# Shaping a Minibinder Against PhnG

A tryptophan on a strand, accompanied by a tyrosine and several arginines, distinguishes this site on PhnG, a subunit of alpha-D-ribose 1-methylphosphonate 5-triphosphate synthase from Gammaproteobacteria.

Target sequence: MHADTATRQHWMSVLAHSQPAELAARLNALNITADYEVIRAAETGLVQIQARMGGTGERFFAGDATLTRAAVRLTDGTLGYSWVQGRDKQHAERCALIDALMQQSRHFQNLSETLIAPLDADRMARIAARQAEVNASRVDFFTMVRGDNA

Starting 72-residue binder: DIDESAPEWEGRGEDFYIRAIKQPDGTAKVTLQIPNSKGEERTFEFKVKSIQELLDELPSYSAQYEAEALSQ

Folding the sequences together gives this model.
Amino acid sequence: MHADTATRQHWMSVLAHSQPAELAARLNALNITADYEVIRAAETGLVQIQARMGGTGERFFAGDATLTRAAVRLTDGTLGYSWVQGRDKQHAERCALIDALMQQSRHFQNLSETLIAPLDADRMARIAARQAEVNASRVDFFTMVRGDNA
Amino acid sequence: DIDESAPEWEGRGEDFYIRAIKQPDGTAKVTLQIPNSKGEERTFEFKVKSIQELLDELPSYSAQYEAEALSQ
């Protein structure tokens, strides 16, 4: 099965918000052996988010995010990319590897069920707990959650 | 929740730029500028259902368009 754009957008969002320790534990338990080349060594950068009233009005700073990204290539040429919140370089490399493996039909279903879905459930649980605890908006470009304060 | 009342949104990273302009029907027109492997800026334009969708989906849009830019 080849992933369409919407399906890849989903696992990229799950990975971007995943916790490094939890992802590492689940990935290690799968004992996947994959040969790959690092195309882009993990780099941490700052993303600034701004909004502007009226197109010509003054800008206001809406937030920023620290992001780490990486890229890898599997031996069959499949490219994987990661954009994750935070500064964890190993986490970014692992997420790039997972992105590449998710594009291979032999890995897609297993990783979807054993890694992506559990990480998504963990993310949803964290969002629900925080929303129940606080009633404040947080502007963070890659951590703007899909759940609303309702 | 973020306040989506602003008609224009921008995001900047070290090597990409994104701008979204809210439309009257609630959708947003998005411009994404991201370099290819030669360092040349590639511009991608697309529409999303809302500013909130863009913010939620940015990692996947960025990955997709980065892959397209790098293939050129």

That tryptophan is target W83. The binder meets it with its helix and second strand, while its first strand pairs with target Q48, Q50 and R52. All structures here are computed, so every effect on binding is a prediction rather than a measurement.

## Round 1: F16->M

Problem: Binder F16, on the second strand, rests against target V47 and W83. True or false: F16->M would boost affinity.

Solution: False; predicted affinity stays about level, and the starting design remains the current lead. Methionine touches the same residues, suggesting that an aromatic ring is optional here.

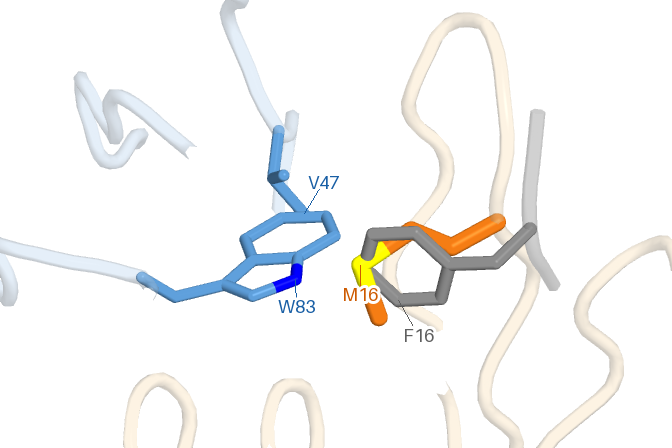
F16->M beside target V47 and W83, with the old side chain gray, the new one orange and target residues blue. The close-ups each come from a single predicted structure, whose polar contacts are dashed; some don't hold up in repeat predictions, and the text doesn't count them.

## Round 2: G11->I

Problem: Binder G11, on the first strand, only grazes target Q48. What does G11->I do to affinity?

Solution: It raises predicted affinity greatly and is carried forward. Isoleucine settles against target I49, although binder E10 loses its salt bridge to target R52. A branched, strand-favoring side chain probably adds hydrophobic contact while steadying the backbone.

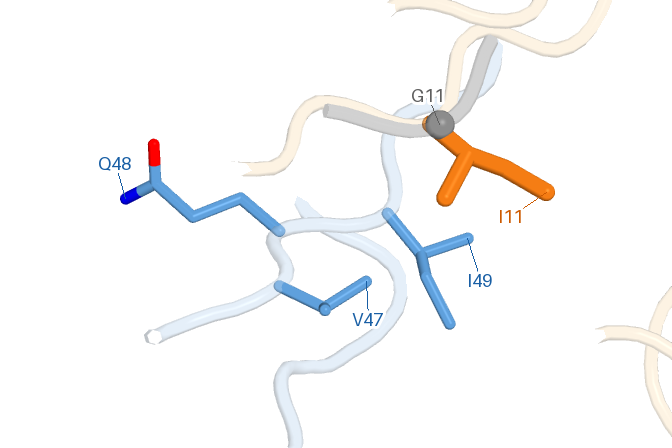
G11->I beside target V47, Q48 and I49.

## Round 3: L70->K

Problem: Binder L70, near the helix's end, leans on target Y81. Which direction does binding move with L70->K?

Solution: Sharply downward in the prediction, so leucine stays. The variant cannot be placed reliably on the target, leaving no contacts to explain the drop.

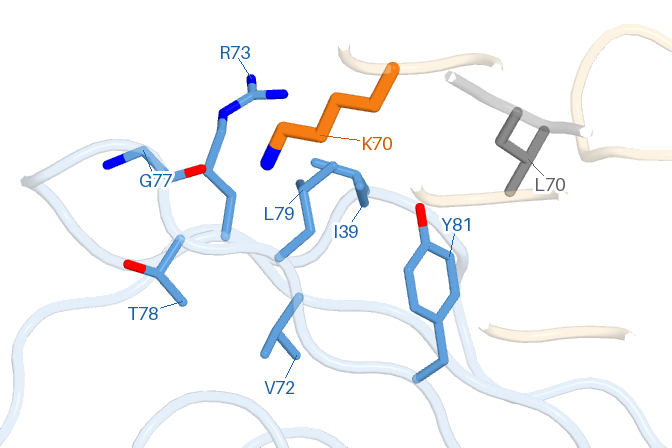
L70->K, overlaid on the earlier design's pose, near target I39, L79 and Y81.

## Round 4: I2->V

Problem: Binder I2, in the opening loop, makes no lasting target contact. Could you say whether I2->V is likely to hurt the interaction?

Solution: No, it is predicted to help, and it joins the current lead. Valine has no lasting contact either. Binder A63 newly touches target S82, but the contacts offer no clear explanation.

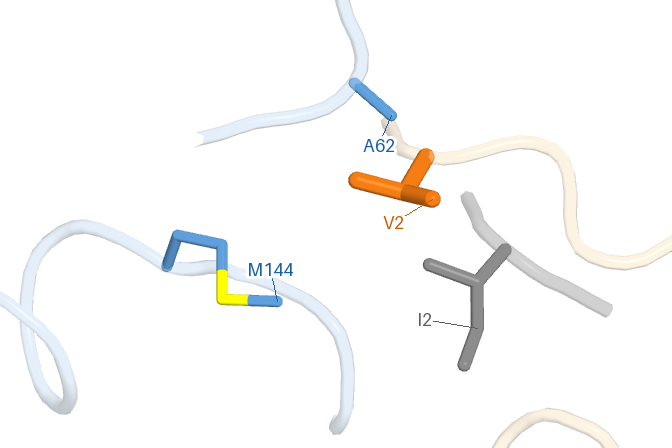
I2->V, with the old binder overlaid on the new pose and target A62 and M144 drawn.

## Round 5: D15->S + E66->I

Problem: Binder loop residue D15 forms a salt bridge with target R69. On the binder's helix, E66 pairs with target R40 and R69 and hydrogen-bonds to W83. Predict the consequence of D15->S + E66->I.

Solution: Much weaker engagement is expected, and both are dropped. In a shifted pose, serine hydrogen-bonds to target R69 and isoleucine touches W83. Losing both acids beside arginines probably hurts, even though binder E14 picks up R69. Neither mutation's share is isolated.

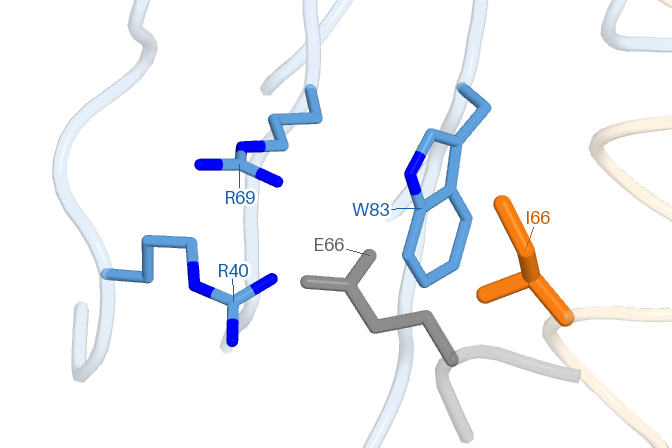
E66->I beside target R40, R69 and W83.

## Round 6: L70->K

Problem: Binder L70 still rests on target Y81, now in a design carrying V2. Is the L70->K variant a stronger or weaker binder than the current lead?

Solution: Far weaker as modelled, so it is set aside. Lysine still reaches target Y81 but lies near positively charged R40. The pose shifts, and binder A63 leaves target M12 and S82. Charge repulsion may contribute in this background.

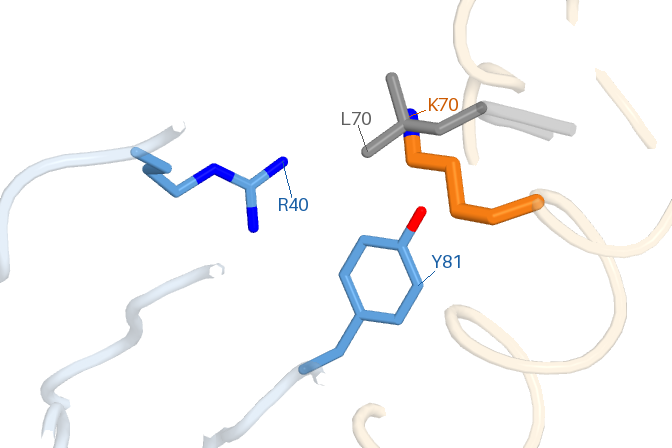
L70->K beside target R40 and Y81.

## Round 7: A63->L

Problem: Binder helix residue A63 nestles among target M12, S82 and W83. True or false: A63->L would boost affinity.

Solution: False; computed affinity falls steeply, and alanine stays. Leucine keeps those neighbors and adds target Y81. The space probably suits only a small side chain, so extra contact may mean crowding.

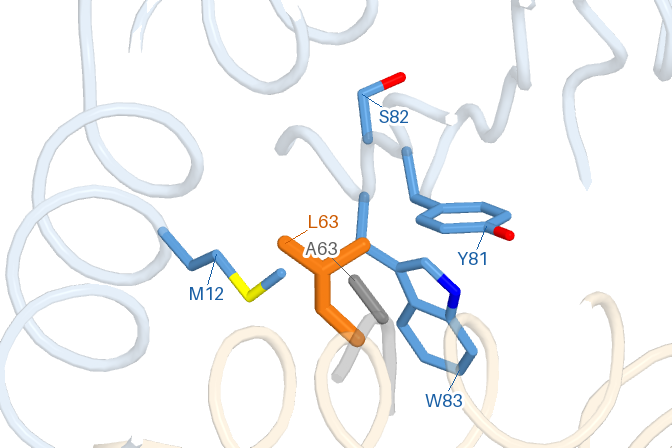
A63->L among target M12, Y81, S82 and W83.

## Round 8: A67->M

Problem: One helical turn along, binder A67 touches target Y81. Tell me what A67->M does to affinity.

Solution: It lowers predicted affinity and is not kept. Methionine reaches target R8 as well as Y81, but binder A63 loses target M12 and S82. The longer side chain may prop the helix away from the surface.

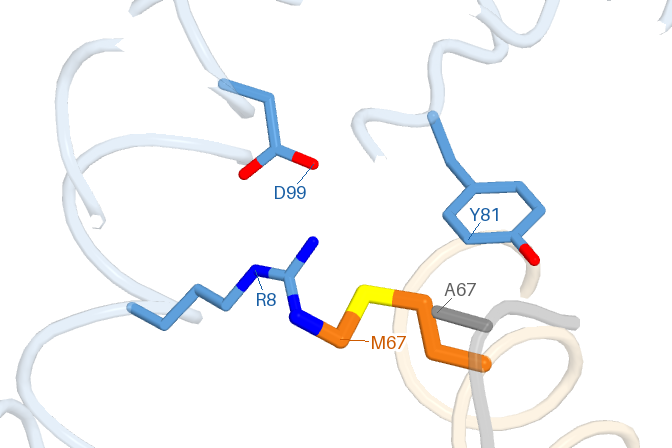
A67->M beside target R8, Y81 and D99.

## Round 9: S62->Y

Problem: Binder helix residue S62 lies against target W83. Which way does binding move with S62->Y?

Solution: Far downward in the model, so serine remains. Tyrosine keeps target W83 and hydrogen-bonds to R69, but other contacts vanish, including the salt bridge from binder E57 to target R123. Accommodating the ring probably disturbs the wider fit.

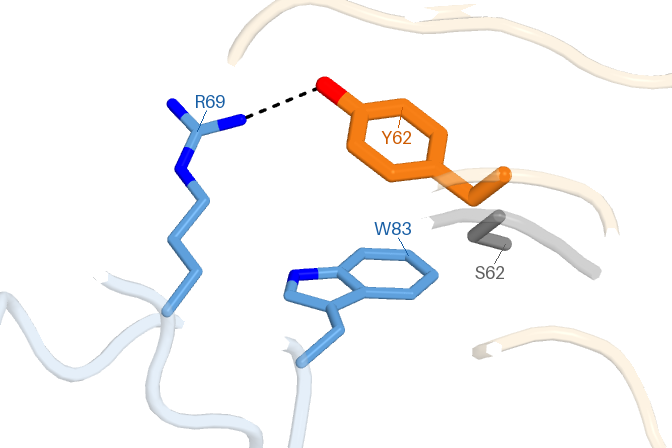
S62->Y beside target R69 and W83.

## Round 10: Y61->R + A67->K

Problem: On the binder's helix, Y61 touches target Q9 and A67 touches target Y81. Could you tell me whether Y61->R + A67->K is likely to hurt?

Solution: Yes, it is predicted to hurt badly, and neither is kept. Arginine finds no steady partner, while lysine sits near the like charge of target R8. Lost packing and repulsion are both plausible causes, and this round cannot separate them.

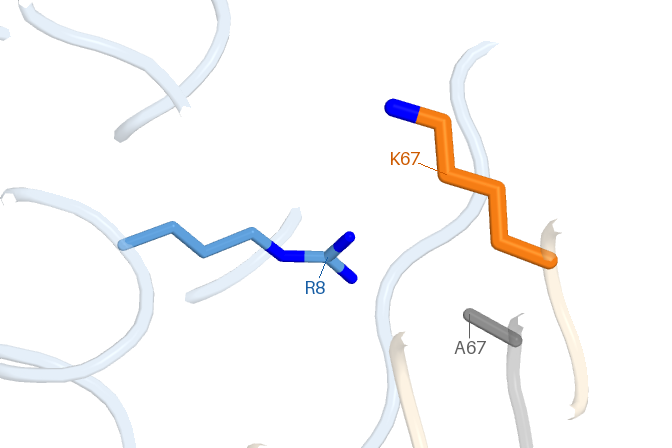
A67->K near target R8, with the old binder overlaid on the new pose.

## Round 11: E8->S

Problem: Binder E8, on the first strand, shares a backbone hydrogen bond with target R52. Predict what E8->S means for engagement.

Solution: Modelled engagement is much weaker, so glutamate stays. Serine merely brushes target Q50 and A51, the backbone bond disappears and the pose shifts. Serine has the same backbone groups, so glutamate may help indirectly, perhaps through attraction to this arginine-rich region.

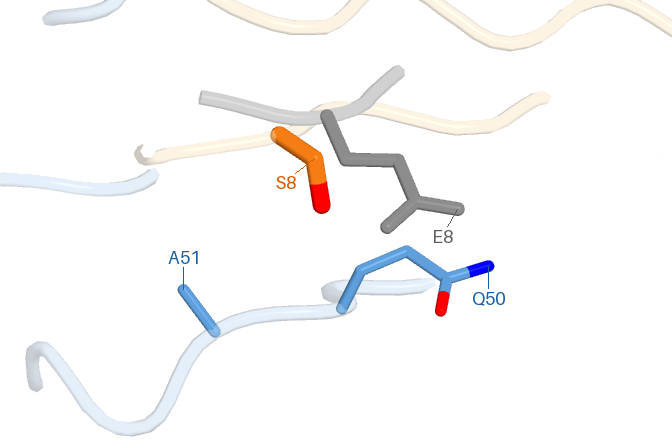
E8->S near target Q50 and A51, with the old binder overlaid on the new pose.

## Round 12: S62->T

Problem: Binder S62 contacts target W83 from the helix. Does the S62->T variant bind more strongly or more weakly than the current lead?

Solution: Neither; it is predicted to be about on par, and serine is retained. Threonine also contacts target W83. The position seems to accept an extra methyl group far more readily than tyrosine's ring.

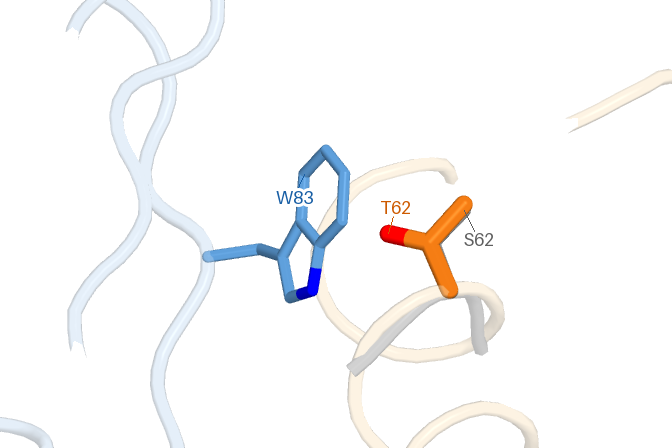
S62->T beside target W83.

## Round 13: F16->L

Problem: Binder F16 still meets target V47 and W83 from the second strand. True or false: F16->L would boost affinity.

Solution: True, predicted affinity goes up, and this becomes the current lead. Leucine keeps only W83, while binder I11 takes up target V47 and binder L58 reaches target L67. Its compact, branched shape may let neighbors settle better than phenylalanine or methionine does, though methionine was tested before I11 was present.

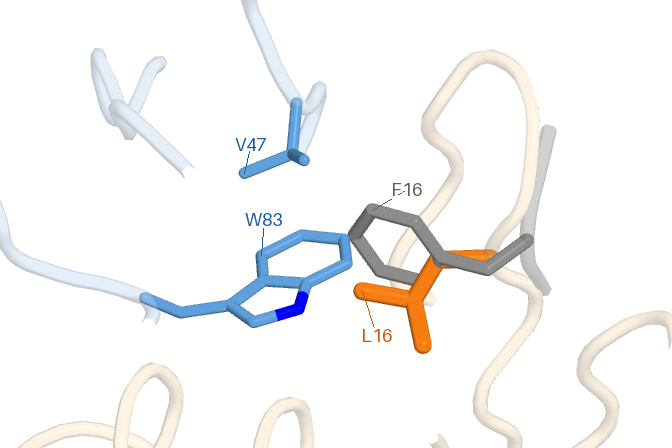
F16->L beside target V47 and W83.

## Round 14: E10->K + E68->D

Problem: Binder strand residue E10 bonds to the backbone of target Q50 and forms a salt bridge with R59. Binder helix residue E68 skims target T5. What does E10->K + E68->D do to affinity?

Solution: It lowers computed affinity greatly, and both are discarded. Lysine preserves the backbone bond but puts positive charge beside target R59, while aspartate makes no lasting contact. Charge reversal is a plausible cause, though neither mutation is tested alone.

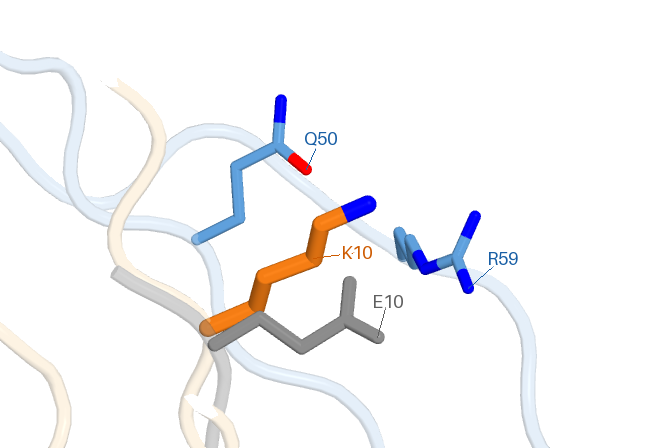
E10->K beside target Q50 and R59.

## Round 15: E66->F

Problem: Binder helix residue E66 pairs with target R40 and R69, touches Y81 and hydrogen-bonds to W83. Which direction does binding move with E66->F?

Solution: Steeply downward by prediction, so glutamate stays. Phenylalanine lies against target R40 and Y81, without the salt bridges or hydrogen bond. As the earlier isoleucine variant also suggests, hydrophobic packing seems a poor substitute for this polar network.

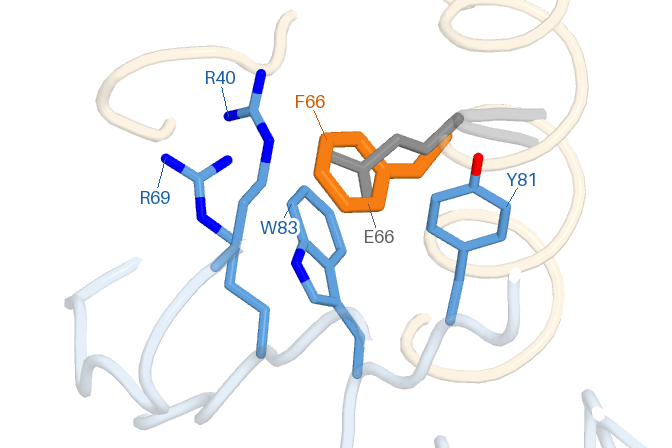
E66->F among target R40, R69, Y81 and W83.

## Round 16: Q64->N + L70->K

Problem: On the binder's helix, Q64 touches target M12 and L70 touches target Y81. Could you let me know whether Q64->N + L70->K is likely to hurt?

Solution: No, the pair is predicted to help, and both are kept. Asparagine hydrogen-bonds to target Q9 and the backbone of T5 while fitting against R8, Q9 and M12. Binder Y65 and E68 also engage target T5. Lysine touches target Y81, still near R40, and binder E66 loses its bridge to target R69.

Since L70->K alone fares poorly in earlier designs, asparagine's network may outweigh a cost from lysine. Q64->N is never tested alone, so that remains an inference.

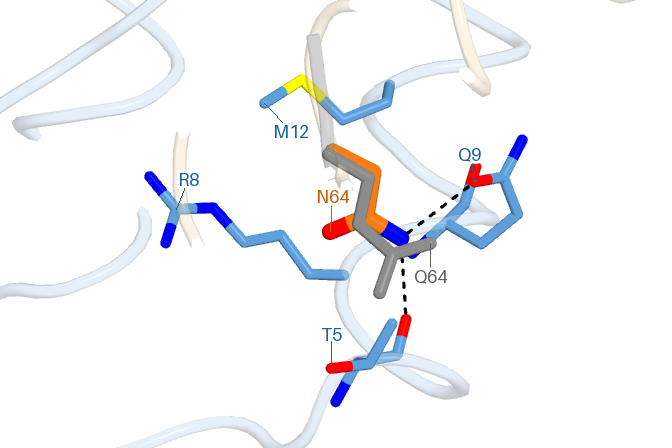
Q64->N beside target T5, R8, Q9 and M12.

## The resulting design

The best design overall carries I2->V + G11->I + F16->L + Q64->N + L70->K. It is predicted to bind far better than the start, with a confidently modelled interface.

Final sequence: DVDESAPEWEIRGEDLYIRAIKQPDGTAKVTLQIPNSKGEERTFEFKVKSIQELLDELPSYSANYEAEAKSQ

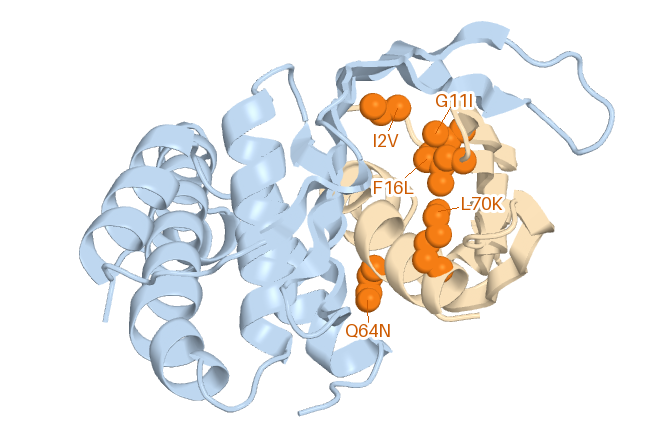
The final complex, with the target pale blue, the binder pale orange and side chains that differ from the start as orange spheres.

## What does this target want from a binder?

The predictions favor a first strand whose backbone pairs with target Q48, Q50 and R52, with glutamates at binder positions 8 and 10 and isoleucine at 11 covering target V47 and I49. Around target W83, they favor leucine at binder position 16, serine or threonine at 62, and glutamate at 66, which also reaches target R40. Along the binder's helix, they prefer alanine at 63 and 67. Asparagine at 64, tested only alongside K70, supplies hydrogen bonds to the target's helix.

The models argue against bulk at binder positions 62, 63 and 67, and against hydrophobic replacements for E66. New positive charges near target R8, R40 or R59 are also risky: binder K70 appears in an improved design only together with N64.